The site on this BFN domain-containing protein posed a mixed chemical problem. It offered a β-strand with backbone groups available for hydrogen bonding, flanked by both hydrophobic side chains and arginines. The starting binder, an 86-residue miniprotein, paired a strand of its own with it. All structures were computed, and whether a replacement strengthened, weakened or preserved binding was likewise calculated rather than measured.

Target sequence: MVDVNLSRVVLYEGANRQYIYLREAEGERSFAIVIGTTEAYEIARVIRSDPPKRPLTHELLYRTIQAVGSEVIGVDIVRLERDTYYASLRVRPDGGEPVEIDARPSDAIAIALRARCPLRVARAVIDAAATD

Starting binder: NRRAEEEAREFFREFLREFGLGEEYLEDFLEINEARARGDYGPEVRRRADRVIEEILRREGKEELLEEFAREFRRMIIVFADRRRQ

In silico complex, binder last:
Amino acid sequence: MVDVNLSRVVLYEGANRQYIYLREAEGERSFAIVIGTTEAYEIARVIRSDPPKRPLTHELLYRTIQAVGSEVIGVDIVRLERDTYYASLRVRPDGGEPVEIDARPSDAIAIALRARCPLRVARAVIDAAATD
Amino acid sequence: NRRAEEEAREFFREFLREFGLGEEYLEDFLEINEARARGDYGPEVRRRADRVIEEILRREGKEELLEEFAREFRRMIIVFADRRRQ
């Protein structure tokens, strides 16, 4: 696993596909993930500290995790297959062992930014993605 | 934030270079993108972007790049994350 940070969100007005860029925390490699418009604007809102008037789905999900006594402990991007990235949202229930929840990278990263938890990428994934 | 600003500068420096443009336009691009990233998509910011594009094309005379450059710059909004807050 390689530690990464969200570098930026690139939005194209009128397009259906938007981009998030991840960068190695301790290196120079960077790669993009194609995400949906709704998720991209949610991530942008968190970066800018510009919350909507009412909690939307990602904020509600995060609050629900916390309300049931659980902790978001990390997000891992674990697999890349045919241009599809797979993420794992790692959650520790109160008094329990961590569980891994399959998630889209866009949704998992939106949660990770709220939780301020570590974001990591499997070495095989960044090796493949960064060669482009 | 210093790190995010450095990343924005490096990004727009490379963006300009891809279209054969120098760093003399860098501050205009940074300022327009910052306004858009704050959520200002209004006519004033659009007119400023259009004027910057027109000035560049008058000075540089880049007809074949005109439509592609204008299309990319008008549509693109970049929100840079603060690495220290992650």

## Positions 80 and 86

Changing binder phenylalanine 80 and glutamine 86 to leucine gave a predicted loss of affinity. Phe80 had rested against target Arg8, while Gln86 had lain against target Asn5 and Leu6, hydrogen bonding to the latter's backbone. A leucine side chain cannot form such a bond, but the mutant could not be placed reliably, leaving the cause open.

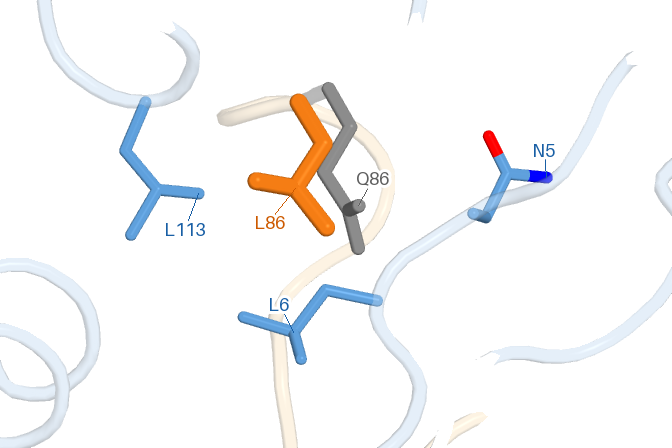
Glutamine 86 to leucine near target Asn5, Leu6 and Leu113, with the old side chain gray, the new one orange and target residues blue. Each close-up shows one of several predicted models, with close polar atoms joined by dashes; only those that persist from model to model count as bonds in the text.

## Positions 79 and 83

After valine 79 to phenylalanine and arginine 83 to proline, predicted affinity improved. Phe79 kept the backbone hydrogen bond to target Val9 and the contacts with Ile47 and Arg48, and also reached Leu11 and Ala44. Pro83 settled against target Asn5, which the arginine had only grazed. Fuller hydrophobic burial was a plausible explanation, although either replacement could have contributed. This mutant became the parent sequence.

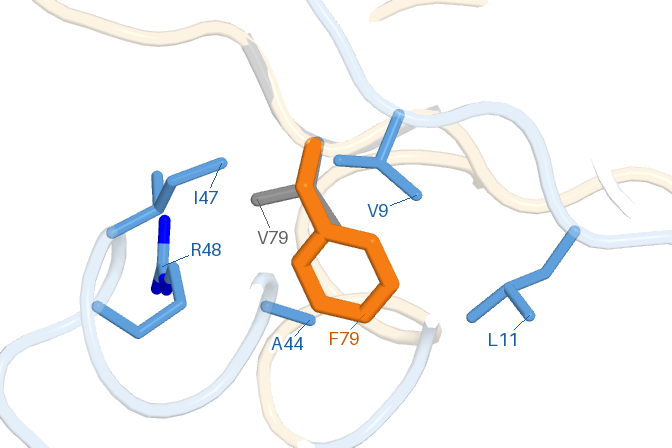
Valine 79 to phenylalanine among target Val9, Leu11, Ala44, Ile47 and Arg48.

## Positions 37 and 72

By the model's reckoning, alanine 37 to proline with glutamate 72 to lysine made a far weaker binder than the parent sequence. No dependable complex emerged. Glu72 had hydrogen bonded to target Tyr12, and Ala37 had brushed target Arg48. Proline may have distorted the second helix, or lysine may have disrupted the tyrosine contact.

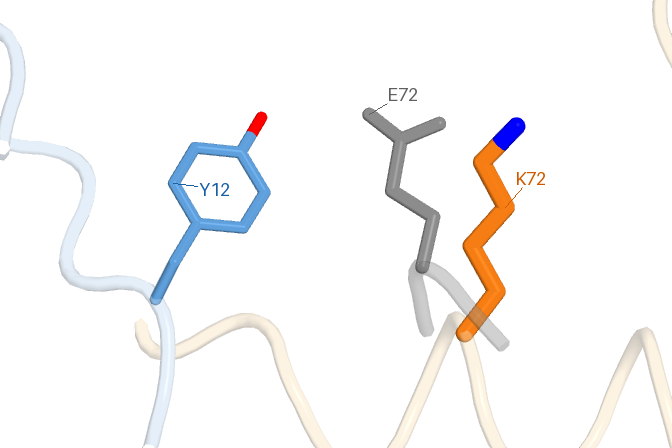
Glutamate 72 to lysine beside target Tyr12.

## Positions 34, 75, 79 and 80

The mutant combining glutamate 34 to valine, arginine 75 to isoleucine, phenylalanine 79 to aspartate and phenylalanine 80 to tyrosine lost much of its predicted affinity. Its placement was uncertain. Burying a carboxylate where Phe79 had met target Leu11 and Ile47 would be costly, making aspartate the likeliest of the four causes.

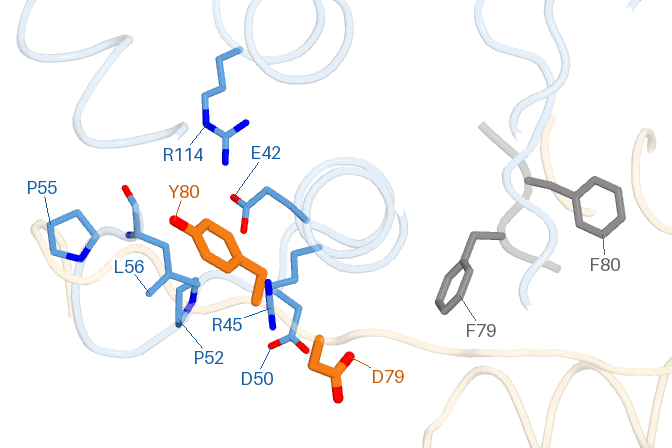
Phenylalanine 79 to aspartate and phenylalanine 80 to tyrosine, overlaid on the parent's pose, with target Glu42, Arg45, Asp50 and Arg114 among the residues drawn.

## Positions 34, 38, 74 and 79

For glutamate 34 to methionine, arginine 38 to leucine, arginine 74 to lysine and phenylalanine 79 to leucine, the prediction was a large loss of affinity. Leu79 retained most contacts but, like the original valine, fell short of target Leu11. The two arginines' marginal contacts with target Arg48 and Glu13 also vanished. The result was consistent with a preference for the larger ring, without isolating it.

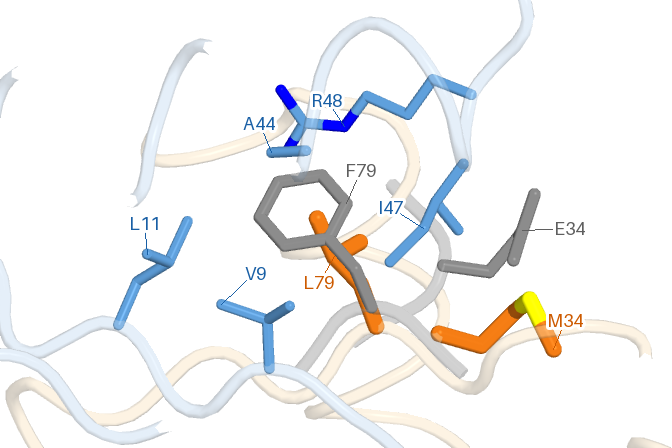
Phenylalanine 79 to leucine and glutamate 34 to methionine, with target Val9, Leu11, Ala44, Ile47 and Arg48.

## Positions 78 and 85

Following isoleucine 78 to valine and arginine 85 to lysine, computed affinity was essentially unchanged. Valine covered target Arg8 and Val10 as isoleucine had, suggesting that the extra carbon was dispensable. Lys85 kept a positive charge and only skimmed target Arg116. The parent sequence was retained.

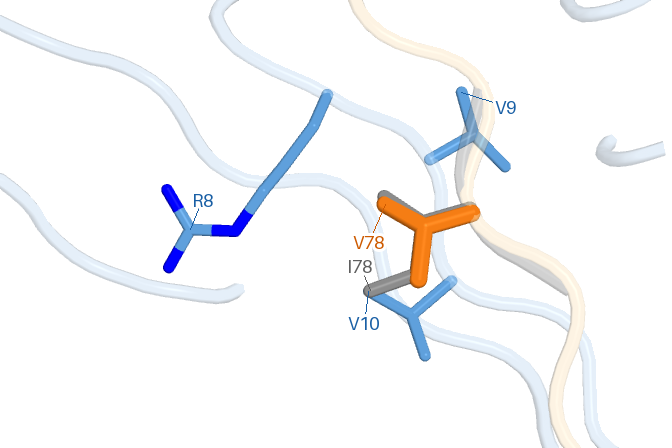
Isoleucine 78 to valine against target Arg8, Val9 and Val10.

## Positions 34 and 74

The model rated glutamate 34 to leucine with arginine 74 to histidine below the parent sequence. Position 34 remained off the interface, and position 74 still grazed target Glu13. Binder Arg75 lost one hydrogen bond to the Glu13 backbone while Glu7 gained one to target Ser7, so the contacts offered no clear explanation.

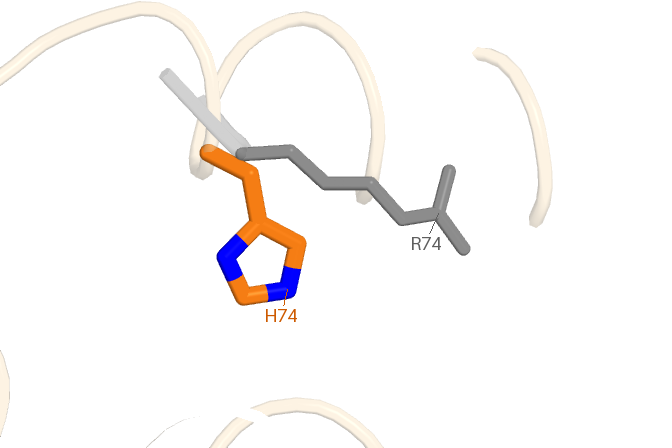
Arginine 74 to histidine, with no target residue near enough to draw.

## Positions 11 and 37

With phenylalanine 11 to methionine and alanine 37 to glycine, the binder lost predicted affinity. Met11 still lay against target Arg8, and Gly37 still brushed target Arg48. Binder Ile77 gained contact with target Leu11, but Phe79 slipped off Ile47. Two more flexible residues may have loosened the helices supporting the strand.

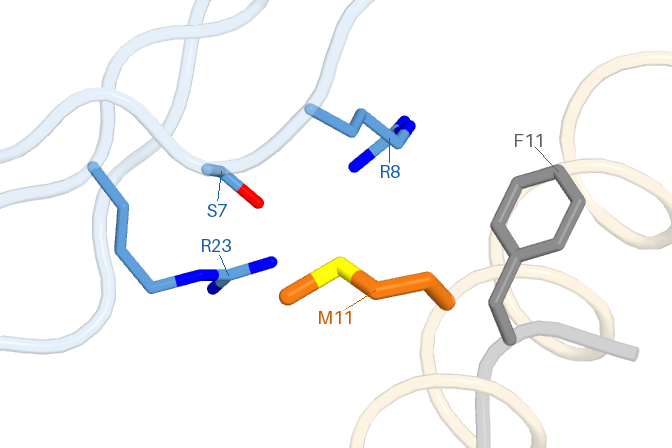
Phenylalanine 11 to methionine near target Ser7, Arg8 and Arg23.

## Positions 37, 38, 76 and 81

Alanine 37 to leucine, arginine 38 to histidine, methionine 76 to arginine and alanine 81 to glutamate together brought a steep predicted loss. The binder sat differently, with Leu37 against target Val10 and Tyr21, and Arg76 against Glu13 instead of Tyr12. Glu81 formed a salt bridge with target Arg8 but lost alanine's backbone pairing with Ser7 and its fit against Leu6 and Ile47. That hydrophobic niche probably disfavored a longer, charged side chain.

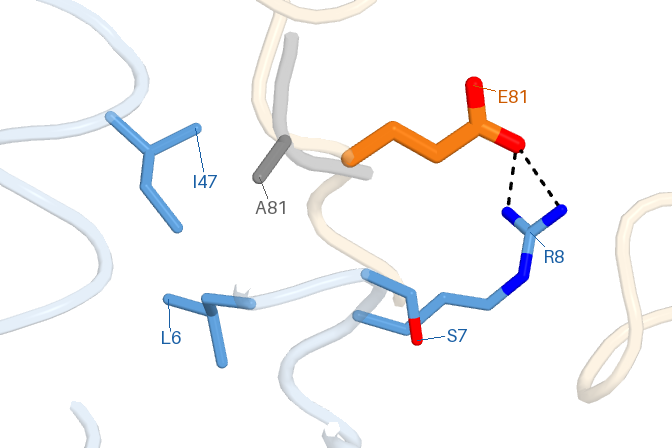
Alanine 81 to glutamate with target Leu6, Ser7, Arg8 and Ile47.

## Positions 7 and 34

After glutamate 7 to glutamine and glutamate 34 to tyrosine, modelled affinity was reduced. Glu7 had formed a salt bridge with target Arg23, whereas neutral Gln7 merely grazed Ser7. The lost ion pair was a likely cause, although every mutant so far that replaced Glu34 had also fared badly.

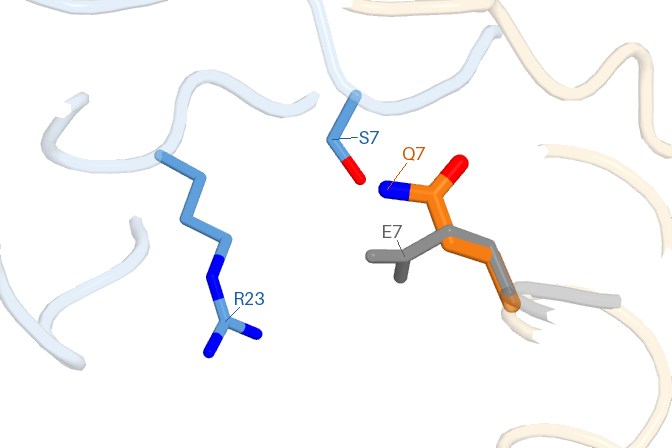
Glutamate 7 to glutamine near target Ser7 and Arg23.

## Positions 34 and 46

By calculation, glutamate 34 to proline with arginine 46 to lysine yielded a much weaker binder than the parent sequence. Neither original residue had steadily touched the target, yet no reliable binding arrangement was found. Proline, which cannot donate a backbone hydrogen bond, may have broken the second helix.

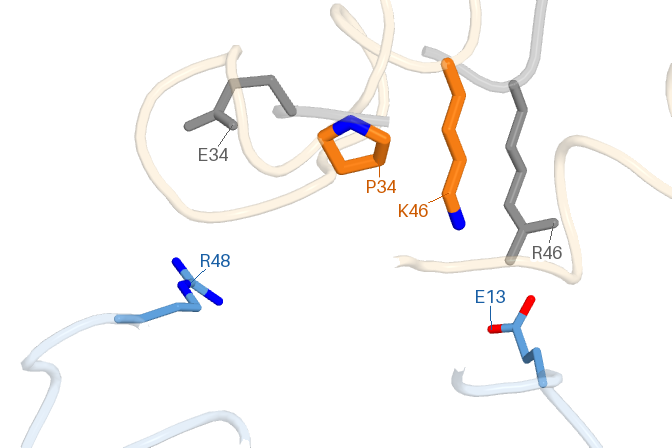
Arginine 46 to lysine and glutamate 34 to proline, with target Glu13 and Arg48.

## Positions 41, 78, 80 and 85

The mutant carrying tyrosine 41 to aspartate, isoleucine 78 to valine, phenylalanine 80 to threonine and arginine 85 to asparagine gained predicted affinity. Asp41 made no lasting contact, and Val78 preserved those of isoleucine. Thr80 touched target Arg8 only lightly, while binder Glu7 gained a salt bridge to it. Asn85 removed a positive charge beside target Arg116. Better charge complementarity may explain the gain, though no single replacement could be credited. All four entered the parent sequence.

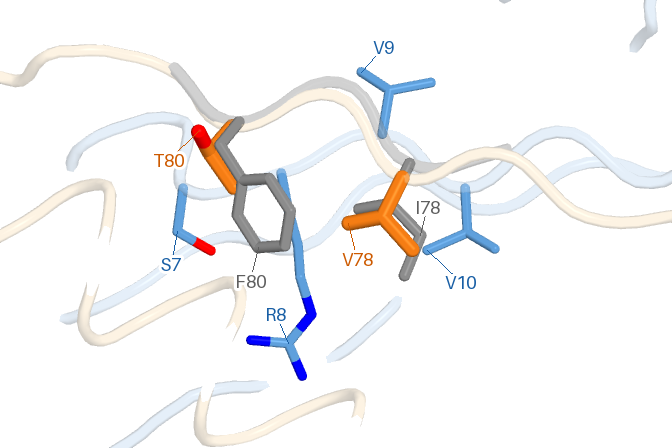
Isoleucine 78 to valine and phenylalanine 80 to threonine along target Ser7, Arg8, Val9 and Val10.

## Positions 52 and 80

Valine 52 to leucine with threonine 80 to phenylalanine produced no appreciable predicted change. Position 52 stayed off the interface, while the restored ring again leaned on target Arg8. Threonine was therefore unlikely to explain the preceding gain alone. The parent sequence stayed as it was.

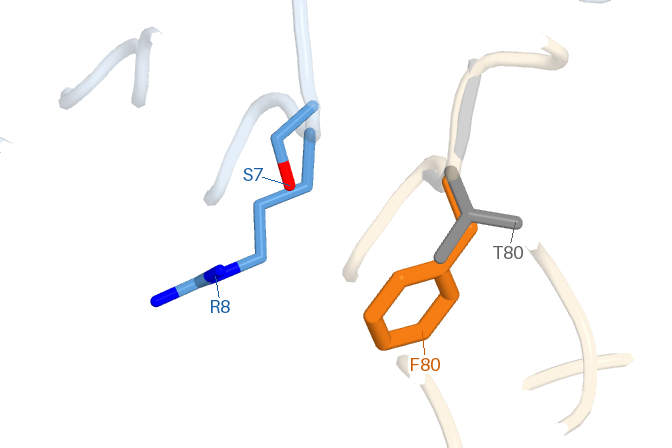
Threonine 80 to phenylalanine beside target Ser7 and Arg8.

## Positions 45 and 75

After valine 45 to leucine and arginine 75 to glycine, computed affinity rose. Leu45 made no steady target contact. Gly75 gave up arginine's contact with target Tyr12 but kept the backbone hydrogen bond to Glu13. Elsewhere, binder Ala81 gained contact with target Ser7 and Phe79 lost Ile47. The contacts did not explain the improvement, which might have reflected a more relaxed loop or better internal packing. Both replacements were carried forward.

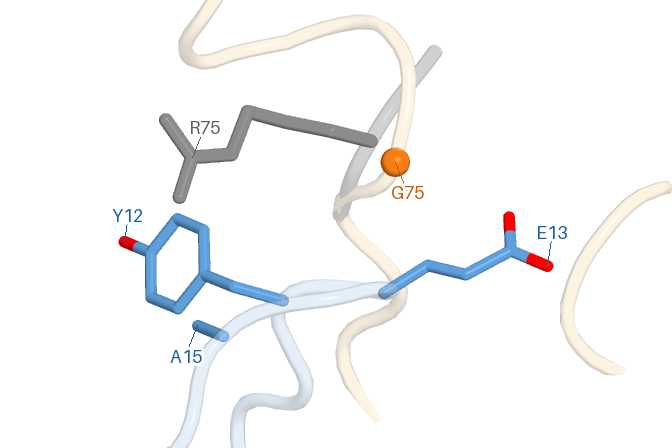
Arginine 75 to glycine near target Tyr12, Glu13 and Ala15.

## Positions 7, 11, 76 and 77

The model judged the combination of glutamate 7 to lysine, phenylalanine 11 to alanine, methionine 76 to isoleucine and isoleucine 77 to leucine far weaker than the parent sequence. It could not position the mutant with confidence. Lysine replaced the salt-bridging partner of target Arg8 and Arg23 with a like charge, and alanine removed a ring covering Arg8 and Val10. Either could have been damaging, as could the strand replacements opposite target Tyr12 and Leu11.

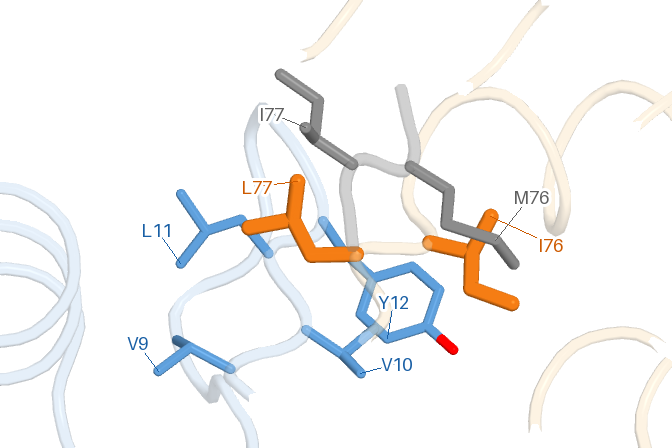
Isoleucine 77 to leucine and methionine 76 to isoleucine, overlaid on the parent's pose, with target Val9, Val10, Leu11 and Tyr12.

## Positions 11 and 38

With phenylalanine 11 to tryptophan and arginine 38 to asparagine, the binder lost predicted affinity. Trp11 kept target Arg8 and Val10 and additionally reached Tyr21. However, Asn38 lost arginine's faint contact with target Arg48, and the backbone hydrogen bond from binder Ala37 to Arg48 disappeared. The wider aromatic contact apparently did not compensate.

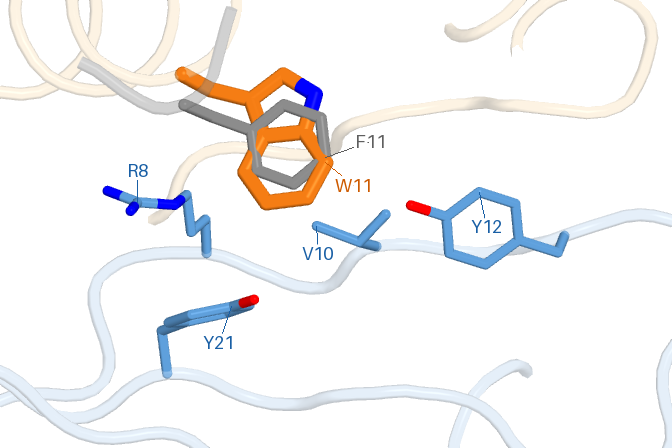
Phenylalanine 11 to tryptophan among target Arg8, Val10, Tyr12 and Tyr21.

## What the predictions favored

The best design was the parent sequence obtained with valine 45 to leucine and arginine 75 to glycine. It had a confidently modelled interface and was predicted to bind far better than the starting binder.

Final binder: NRRAEEEAREFFREFLREFGLGEEYLEDFLEINEARARGDDGPELRRRADRVIEEILRREGKEELLEEFAREFRGMIVFTADPRNQ

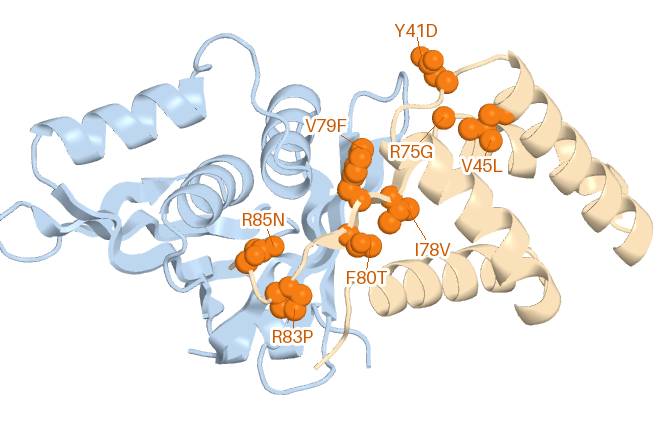
The final complex, with the target pale blue, the binder pale orange and side chains differing from the start as orange spheres.

The predictions favored a binder whose backbone at positions 75, 77, 79 and 81 paired with target Glu13, Leu11, Val9 and Ser7, respectively. Along this strand, they favored phenylalanine at 79 against target Leu11, Ala44 and Arg48, a small nonpolar residue at 81, valine or isoleucine at 78, and methionine at 76 against Tyr12. Position 80 accepted threonine or phenylalanine, and position 75 needed no side chain.

Around the strand, the preferred binder offered Glu7 and Glu10 to the target's arginines, Phe11 to Arg8 and Val10, and Pro83 and Gln86 to the region around Asn5. Because replacements came in groups, these preferences remained inferences. The predictions argued against charge at 79 or 81, loss of the carboxylate at 7, proline in the second helix, and replacement of Glu34 despite its lack of steady target contact.